# Fitting a nanobody to an SsfX3-like domain

A glutamate on a β-strand marked this binding site, offering polar contacts through both its side chain and its backbone, with a leucine and a proline close by. It belonged to the target, an SsfX3-like N-terminal domain-containing protein from Nesterenkonia. The binder was a 119-residue nanobody with three binding loops, CDR1 to CDR3.

Target sequence: MRLSAEALAPLLHGALEHEVTSRGLLPWRLPAAARRQTTDPGVARVAAEPSGVHLDFRTEATDIVLLTHPTRELTGDEAVDAAVYDVVVDGELYAQLRAPVQGVGTTRRGDPITGEVASTGGADARIELLPLPPGTHDVQIWLPHEERTELIGLETDAELSPSVAAGKTRWLHHGSSISHGFAVSHPTGT

Starting binder: QVQLQESGGGLVQAGGSLRLSCAASGSISDSYYWGWYRQAPGKLRELVAAINGNGNALYADSVKGRFTISRDNAKNTVYLQMNSLKAEDTAVYYCNAKEHDIDERENYWGQGTQVTVSS

Predicted structure:
Amino acid sequence: MRLSAEALAPLLHGALEHEVTSRGLLPWRLPAAARRQTTDPGVARVAAEPSGVHLDFRTEATDIVLLTHPTRELTGDEAVDAAVYDVVVDGELYAQLRAPVQGVGTTRRGDPITGEVASTGGADARIELLPLPPGTHDVQIWLPHEERTELIGLETDAELSPSVAAGKTRWLHHGSSISHGFAVSHPTGT
Amino acid sequence: QVQLQESGGGLVQAGGSLRLSCAASGSISDSYYWGWYRQAPGKLRELVAAINGNGNALYADSVKGRFTISRDNAKNTVYLQMNSLKAEDTAVYYCNAKEHDIDERENYWGQGTQVTVSS
């Protein structure tokens, strides 16, 4: 089944508000200075706390694709880096997914000398979650904090419902190396 | 219409390495998931590793740091590099591919290749 951007709004957390766009739903982040407990490093928050927008839901789905359109701001010959979506399952980091780069999203590139901005459009991003474990799970998908992300929709093989733990769940990078195992196994997407 | 063929299985001593290959007949360019599964005698088939169209990979906890999944889109082939093999890794290994989007899900399986790790 496919969920529209409007259907994702009840699952969305960490945004001050959202804007309806021609593509879908554009969440507006909390101000950059707004950090929950980031000044307390002793709370096992040795990794940077992800401060931002996430989807939070309960599901029996095993196959999920999130549809987005990223917009990024670059200067000069700066390369486009893959944005990272964090997937949390049952309160534990499950995967860090590098978004596709080539031909994807909108890139606004400023000329450092003239100040002129060139805009190059591309396709929508398909963020393919790796297979979820069987059974009922609480799932969070954290949006990249370094770019604007329009939510277009979500494809799923089961229904999604709001999680009772939504917006209250914290995940921790104890050992911090667990997430990097996923990234090391990918060929560079150049 | 896609057919999957595994190769590279065999007998290996504990601590050794094998590289499994799975080649597809026909195009899987829109397939979003390749997976390697395994089944030991008397056990359920379990996921070993998966890779999506963007190259993101997932591993079972039992193989993390020892196994690496990769894909070669030009050859319609997925690989499983298996290092530091243990007796517990003995199983039939199956290649899996899903062709593309969830509404038209097609799920292809290979015939399997035996991996046997001698202690």
């Amino acid at each position: 089944m496919r969920l529209s951007a409007e259907a994702l709004a009840p699952l969305l957390h960490g945004a001050l508000e959202h804007e309806v766009t021609s593509r879908g739903l554009l969440p507006w982040r909390l101000p950059a200075a707004a950090r929950r407990q980031t000044t307390d490093p002793g709370v096992a928050r040795v990794a940077a706390e992800p401060s931002g927008v996430h989807l939070d839901f309960r599901t029996e789905a095993t196959d999920i694709v999130l549809l987005t359109h990223p917009t990024r701001e670059l200067t000069g010959d700066e390369a486009v880096d893959a944005a990272v979506y964090d997937v949390v399952v049952d309160g534990e980091l499950y995967a860090q997914l590098r978004a596709p780069v080539q031909g994807v999203g909108t890139t606004r590139r400023g000329d450092p000398i003239t100040g002129e901005v060139a805009s190059t459009g591309g396709a929508d991003a398909r963020i393919e979650l790796l297979p979820l474990p069987p059974g009922t799970h609480d799932v969070q998908i954290w949006l990249p904090h370094e770019e604007r992300t329009e939510l277009i929709g979500l494809e799923t093989d089961a229904e999604l419902s709001p999680s009772v733990a939504a917006g209250k769940t914290r995940w921790l990078h104890h050992g911090s190396s667990i997430s990097h195992g996923f990234a090391v196994s990918h060929p560079t997407g150049t | 219409q896609v057919q999957l063929q595994e190769s590279g299985g065999g007998l290996v001593q504990a601590g050794g390495s094998l590289r499994l290959s799975c080649a597809a007949s026909g195009s899987i360019s829109d397939s979003y998931y390749w997976g390697w599964y395994r089944q030991a005698p008397g056990k359920l088939r379990e996921l070993v590793a998966a890779i999506n169209g963007n190259g993101n990979a997932l591993y079972a906890d039992s193989v993390k740091g020892r196994f690496t999944i990769s894909r070669d889109n030009a050859k319609n082939t997925v690989y499983l590099q298996m290092n530091s093999l243990k007796a517990e890794d003995t199983a039939v290994y199956y290649c899996n591919a899903k062709e593309h989007d969830i509404d038209e899900r097609e799920n292809y399986w290979g015939q399997g290749t035996q991996v046997t790790v001698s202690s």

Every structure and binding outcome here was a prediction drawn from a model of the interface, not a measurement. Residues are numbered sequentially along each chain, without an antibody numbering scheme.

At the start, the binder's CDR2 lay against that glutamate, Glu128, and target Leu130. Binder Tyr33 and Ala50 rested on target Pro131, while CDR3 formed salt bridges to target Asp63 and Asp157. Each trial was built on the running best and compared with it.

## The edge of CDR2

Under trial 1, with glycine in place of Ala57 and valine in place of Tyr59, the predicted interface became far weaker. Ala57 had only grazed target Leu130, and Tyr59 had made no lasting contact, yet the variant could not be placed reliably on the target. Lost contacts hardly explained this; the replacements may instead have unsettled the strand supporting CDR2. The starting design remained the running best.

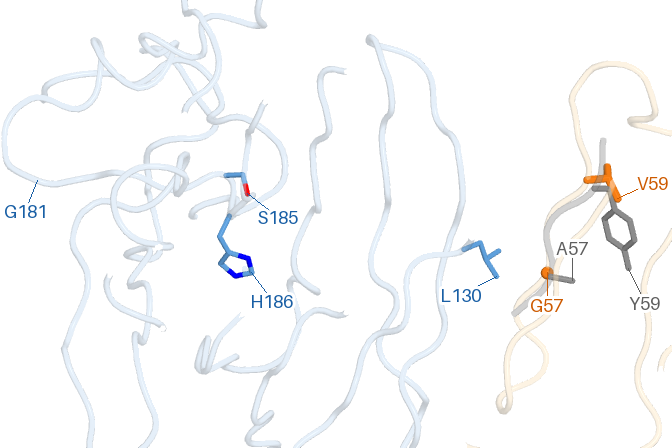
Glycine in place of Ala57 and valine in place of Tyr59 (old side chains gray, new orange), with target Leu130, Gly181, Ser185 and His186 in blue. Here and below, any dashes link polar atoms that lie close in one sampled model; the text counts only contacts that most of the models share.

## Across the three loops

The trial 2 sequence, containing asparagine in place of Tyr32, arginine in place of Lys98 and glycine in place of Ile102, was predicted to bind more tightly. In CDR1, Asn32 brushed target Glu128, whereas the tyrosine had lacked a steady partner. In CDR3, the arginine preserved the lysine's salt bridge to target Asp63. Gly102 gave up the isoleucine's packing against target Glu155, Thr156 and Asp157, keeping only a faint touch on Glu155. The binder also shifted, perhaps settling better with less bulk, but no single replacement could be credited. All three were carried forward.

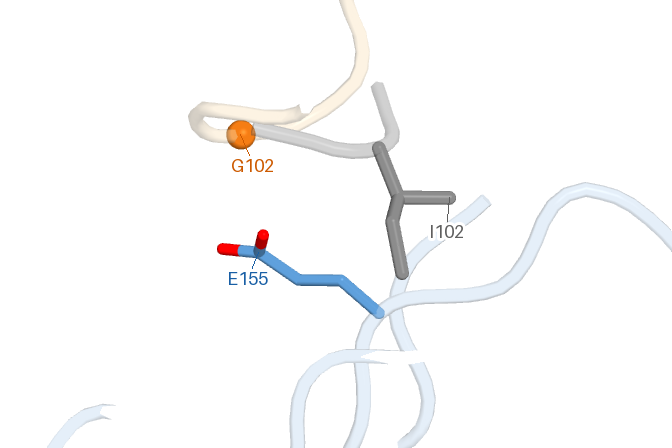
Glycine in place of Ile102 near target Glu155, with the two binders superposed.

In trial 3, leucine in place of Tyr33 and arginine in place of Asn52 were together predicted to be highly detrimental to binding. Tyr33 had rested on target Pro131, while Asn52 had hydrogen-bonded to the backbone of target Glu128 and pressed against Glu128 and Leu130. No dependable binding arrangement remained. Aromatic rings pack well on proline, and a long arginine might not fit where a short amide reached the backbone, so either replacement could have been responsible.

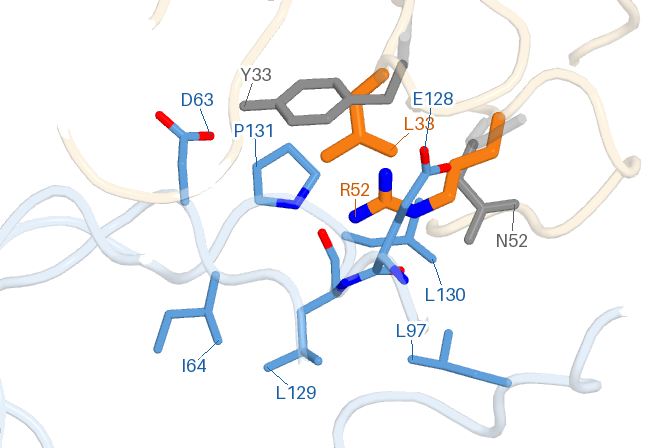
Arginine in place of Asn52 and leucine in place of Tyr33, overlaid on the earlier pose, with target Asp63, Ile64, Leu97 and Glu128 to Pro131.

In trial 4, arginine in place of Asn54 and tyrosine in place of Arg105 severely hindered modelled binding. Asn54 had hydrogen-bonded to the target backbone at Arg98 and Ala99 and leaned on Pro100. Arg105 had formed a salt bridge with target Asp63 and lain against Asp157. The variant's position was uncertain. Tyrosine could not supply the lost charge, and arginine may have crowded CDR2, but the effects were not separated. Neither replacement was kept.

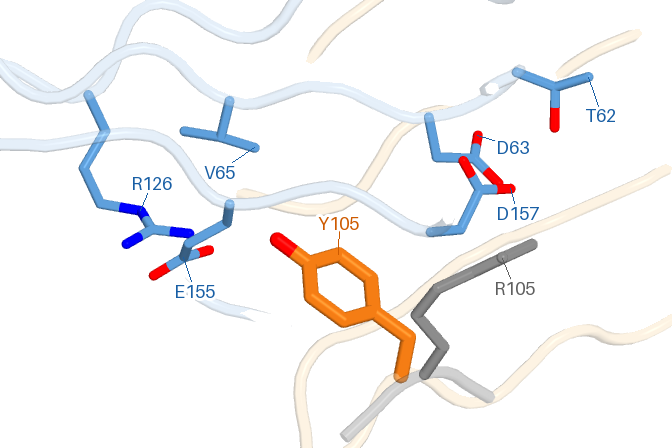
Tyrosine in place of Arg105, overlaid on the earlier pose, with target Thr62, Asp63, Val65, Arg126, Glu155 and Asp157.

## Around target Tyr94 and Leu130

With lysine in place of Leu58, the trial 5 variant's predicted affinity decreased sharply. This CDR2 leucine had nestled against target Tyr94 and Leu130, and the lysine variant yielded no trustworthy complex. The likely cause was a charge introduced at a nonpolar patch, where it would shed water without gaining a partner.

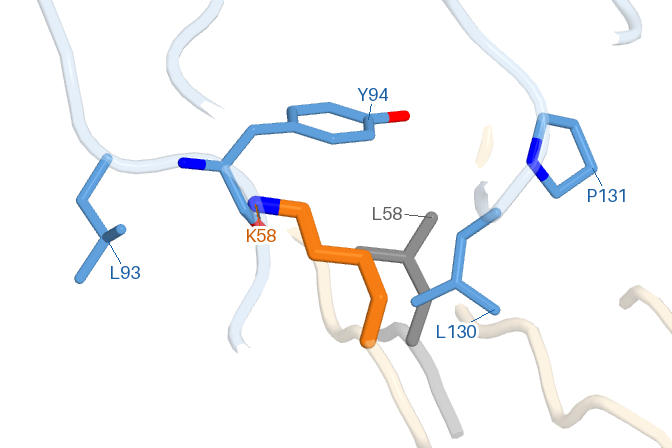
Lysine in place of Leu58, with target Leu93, Tyr94, Leu130 and Pro131.

When trial 6 put valine in place of Ser31 and phenylalanine in place of Ala57, the binder was expected to bind about equally well. Position 31 lost its light touch on target Glu128, while binder Asn32 came to rest against that residue. Phe57 reached target Thr190, whereas alanine had skimmed Leu130. These changes may have offset one another or mattered little, and the running best stood.

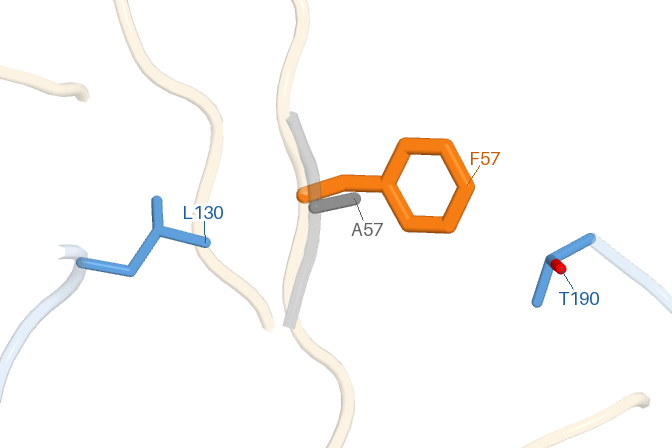
Phenylalanine in place of Ala57, with target Leu130 and Thr190.

Under trial 7, with leucine in place of Asn52, glutamate in place of Leu58 and lysine in place of Gly102, the computed interface became much weaker. The binder had no reliable placement. Leucine's side chain could not reproduce the asparagine's hydrogen bond to the target Glu128 backbone, glutamate brought charge to the nonpolar patch, and lysine added bulk near target Glu155. Blame could not be assigned, although the result echoed the earlier replacements at positions 52 and 58.

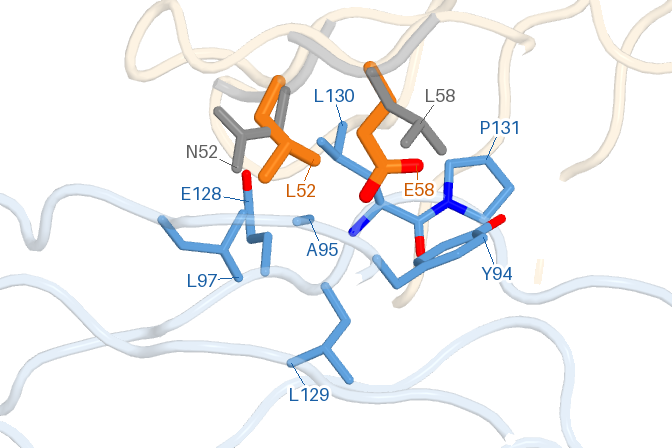
Glutamate in place of Leu58 and leucine in place of Asn52, overlaid on the earlier pose, with target Tyr94, Ala95, Leu97 and Glu128 to Pro131.

## CDR3 and the target's N-terminus

The trial 8 sequence, containing threonine in place of Asp103, bound more loosely in the model. The aspartate had lightly touched target Met1 and Arg2, and threonine held no steady contact. A weak attraction to Arg2 or an influence on loop shape may have been lost, but such slight contacts offered no firm explanation. Asp103 stayed.

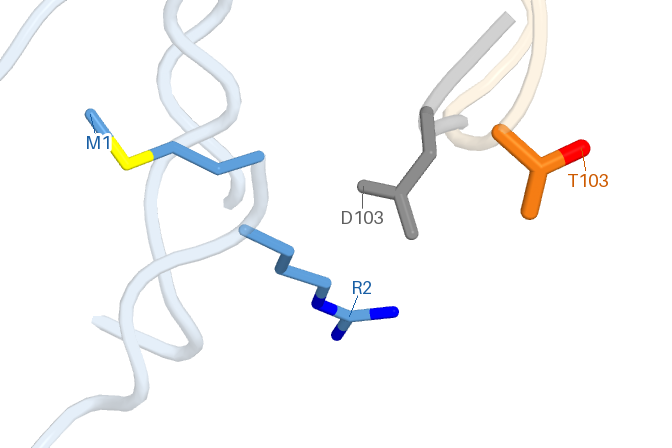
Threonine in place of Asp103, with target Met1 and Arg2.

## CDR2 at target Glu128

Applied in trial 9, serine in place of Gly53 was predicted to be beneficial for binding. Glycine had hydrogen-bonded to target Glu128 through its backbone. Serine kept that bond and added one from its side chain. A small hydroxyl suits a nearby carboxylate, and this probably accounted for the gain. Ser53 joined the running best.

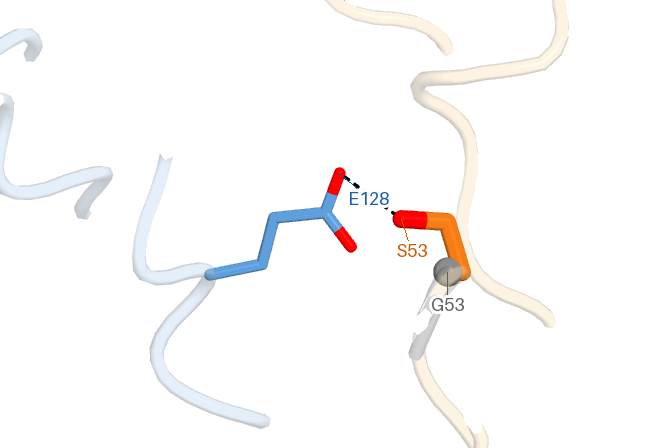
Serine in place of Gly53 beside target Glu128, with the two binders superposed.

## CDR3 and the far end of CDR2

In trial 10, arginine in place of Asp101 and glutamine in place of Asn107 helped predicted binding. Neither CDR3 position made steady contact with the target before or after. Elsewhere, binder Ser31 gained a hydrogen bond to target Arg126, and binder Arg98 gained one to the backbone of target Thr62. The benefit therefore seemed indirect, perhaps arising from loop shape or from a less negative CDR3 facing an acidic surface. Both replacements were carried forward, their separate contributions unknown.

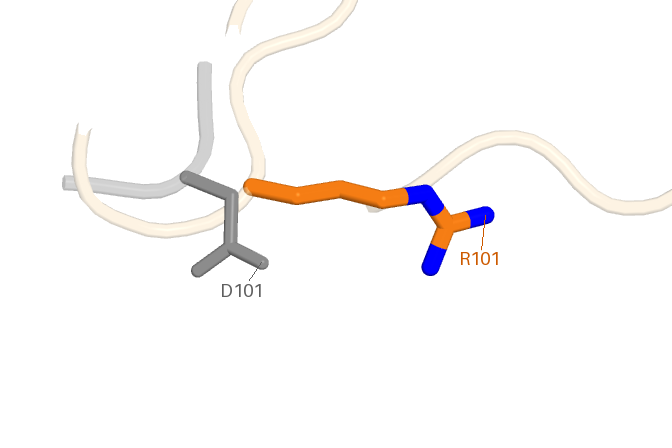
Arginine in place of Asp101, with no target residue close enough to be drawn.

With isoleucine in place of Leu58 and alanine in place of Arg105, the trial 11 variant's computed affinity decreased. Isoleucine retained contact with target Tyr94 and Leu130 and added Ala95. Arg105 had by now formed salt bridges with target Asp63 and Glu155, whereas alanine scarcely reached Asp63. Binder Arg98 also lost its bond to the target Thr62 backbone. The missing salt bridges seemed the likelier cause, although this trial alone could not establish that. The pair was discarded.

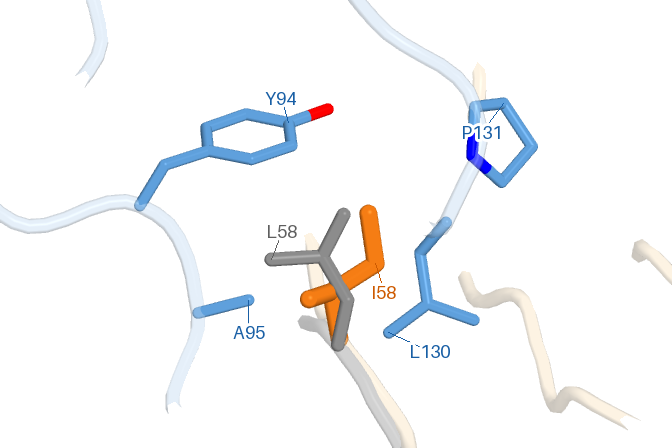
Isoleucine in place of Leu58, with target Tyr94, Ala95, Leu130 and Pro131.

When trial 12 put glycine in place of Asp103, the binder was expected to bind worse. The aspartate had sat near the similarly charged target Glu155, and glycine had no lasting contact. Removing a repulsion might have been helpful, so the contacts did not explain the loss. Since threonine had also fared worse, aspartate may have been supporting the shape of CDR3.

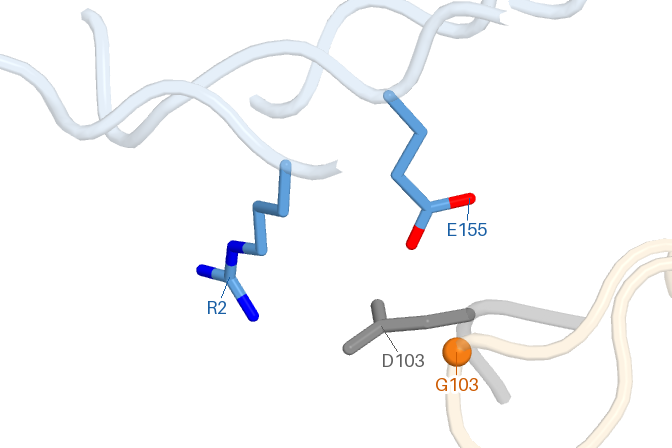
Glycine in place of Asp103, with target Arg2 and Glu155.

Under trial 13, with isoleucine in place of Leu58 alone, the predicted interface became neither appreciably stronger nor weaker. Isoleucine again met target Tyr94, Ala95 and Leu130, and binder Tyr33 gained contact with Leu130. The patch apparently accepted either aliphatic side chain, which pointed to the removal of Arg105 as the cause of the loss in trial 11. The running best kept leucine.

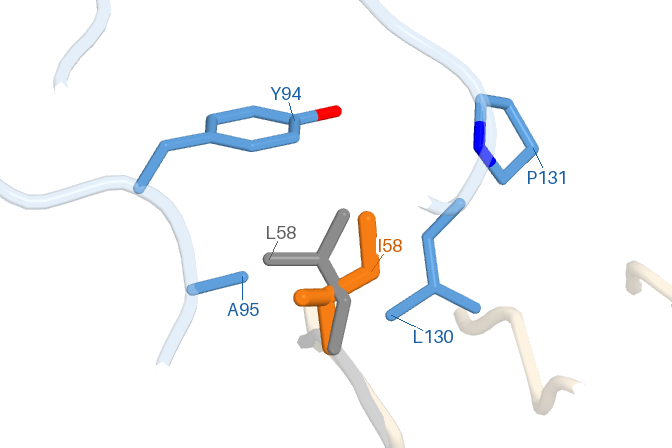
Isoleucine in place of Leu58, beside target Tyr94, Ala95, Leu130 and Pro131.

The trial 14 sequence, containing isoleucine in place of Leu58 and glycine in place of Asp103, was predicted to bind more loosely. Ile58 and Tyr33 packed as in trial 13. Gly103 only brushed target Met1 and Glu155, and binder Arg105 lost its packing against Glu155. Given the two single replacements, glycine was the probable cause. Neither was kept.

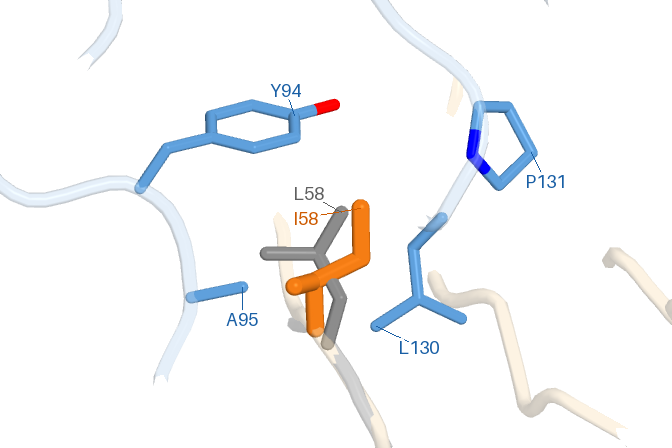
Isoleucine in place of Leu58, shown with target Tyr94, Ala95, Leu130 and Pro131.

In trial 15, threonine in place of Ala57 was roughly neutral for modelled binding. Both residues merely grazed target Leu130. Together with the phenylalanine variant, this suggested a peripheral position with room for larger side chains. The running best was unchanged.

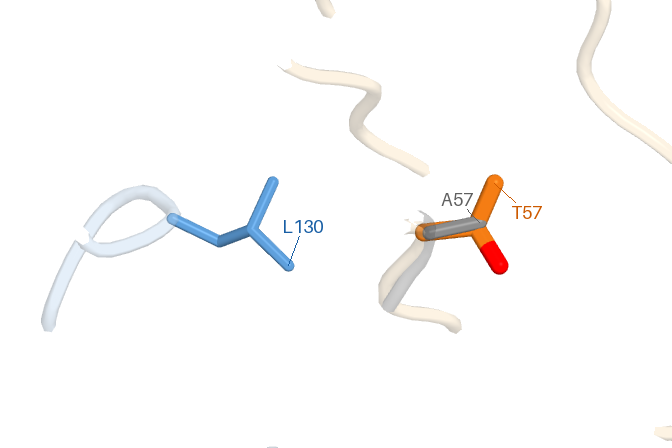
Threonine in place of Ala57, with target Leu130.

## The whole interface

The best design overall came from trial 10. It carried Asn32, Ser53, Arg98, Arg101, Gly102 and Gln107, had a confidently modelled interface, and was predicted to bind far better than the starting nanobody.

Final binder: QVQLQESGGGLVQAGGSLRLSCAASGSISDSNYWGWYRQAPGKLRELVAAINSNGNALYADSVKGRFTISRDNAKNTVYLQMNSLKAEDTAVYYCNAREHRGDEREQYWGQGTQVTVSS

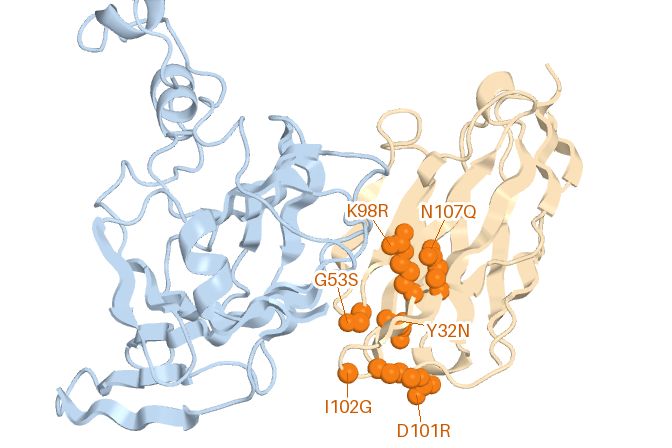
The final complex, with the target pale blue, the binder pale orange and side chains that differ from the start as orange spheres.

The predictions favored compact polar residues in CDR2: Asn52 and Ser53 bonded to target Glu128, and Asn54 and Asn56 to the backbone of target Arg98. From CDR1, Ser31 reached target Arg126 and Glu128. Nonpolar packing came from binder Tyr33 and Ala50 on target Pro131, and from leucine or isoleucine at position 58 against target Tyr94 and Leu130.

In CDR3, they favored a positive Arg105 between target Asp63 and Glu155, accompanied by hydrogen bonds from binder Arg98 to target Thr62 and from binder His100 to target Asp63. They disfavored charge at position 58, loss of Arg105, and threonine or glycine in place of Asp103. Replacing Tyr33, Asn52, Asn54 or Tyr59, or putting glycine at position 57, also looked risky, although these changes were tried only in combinations.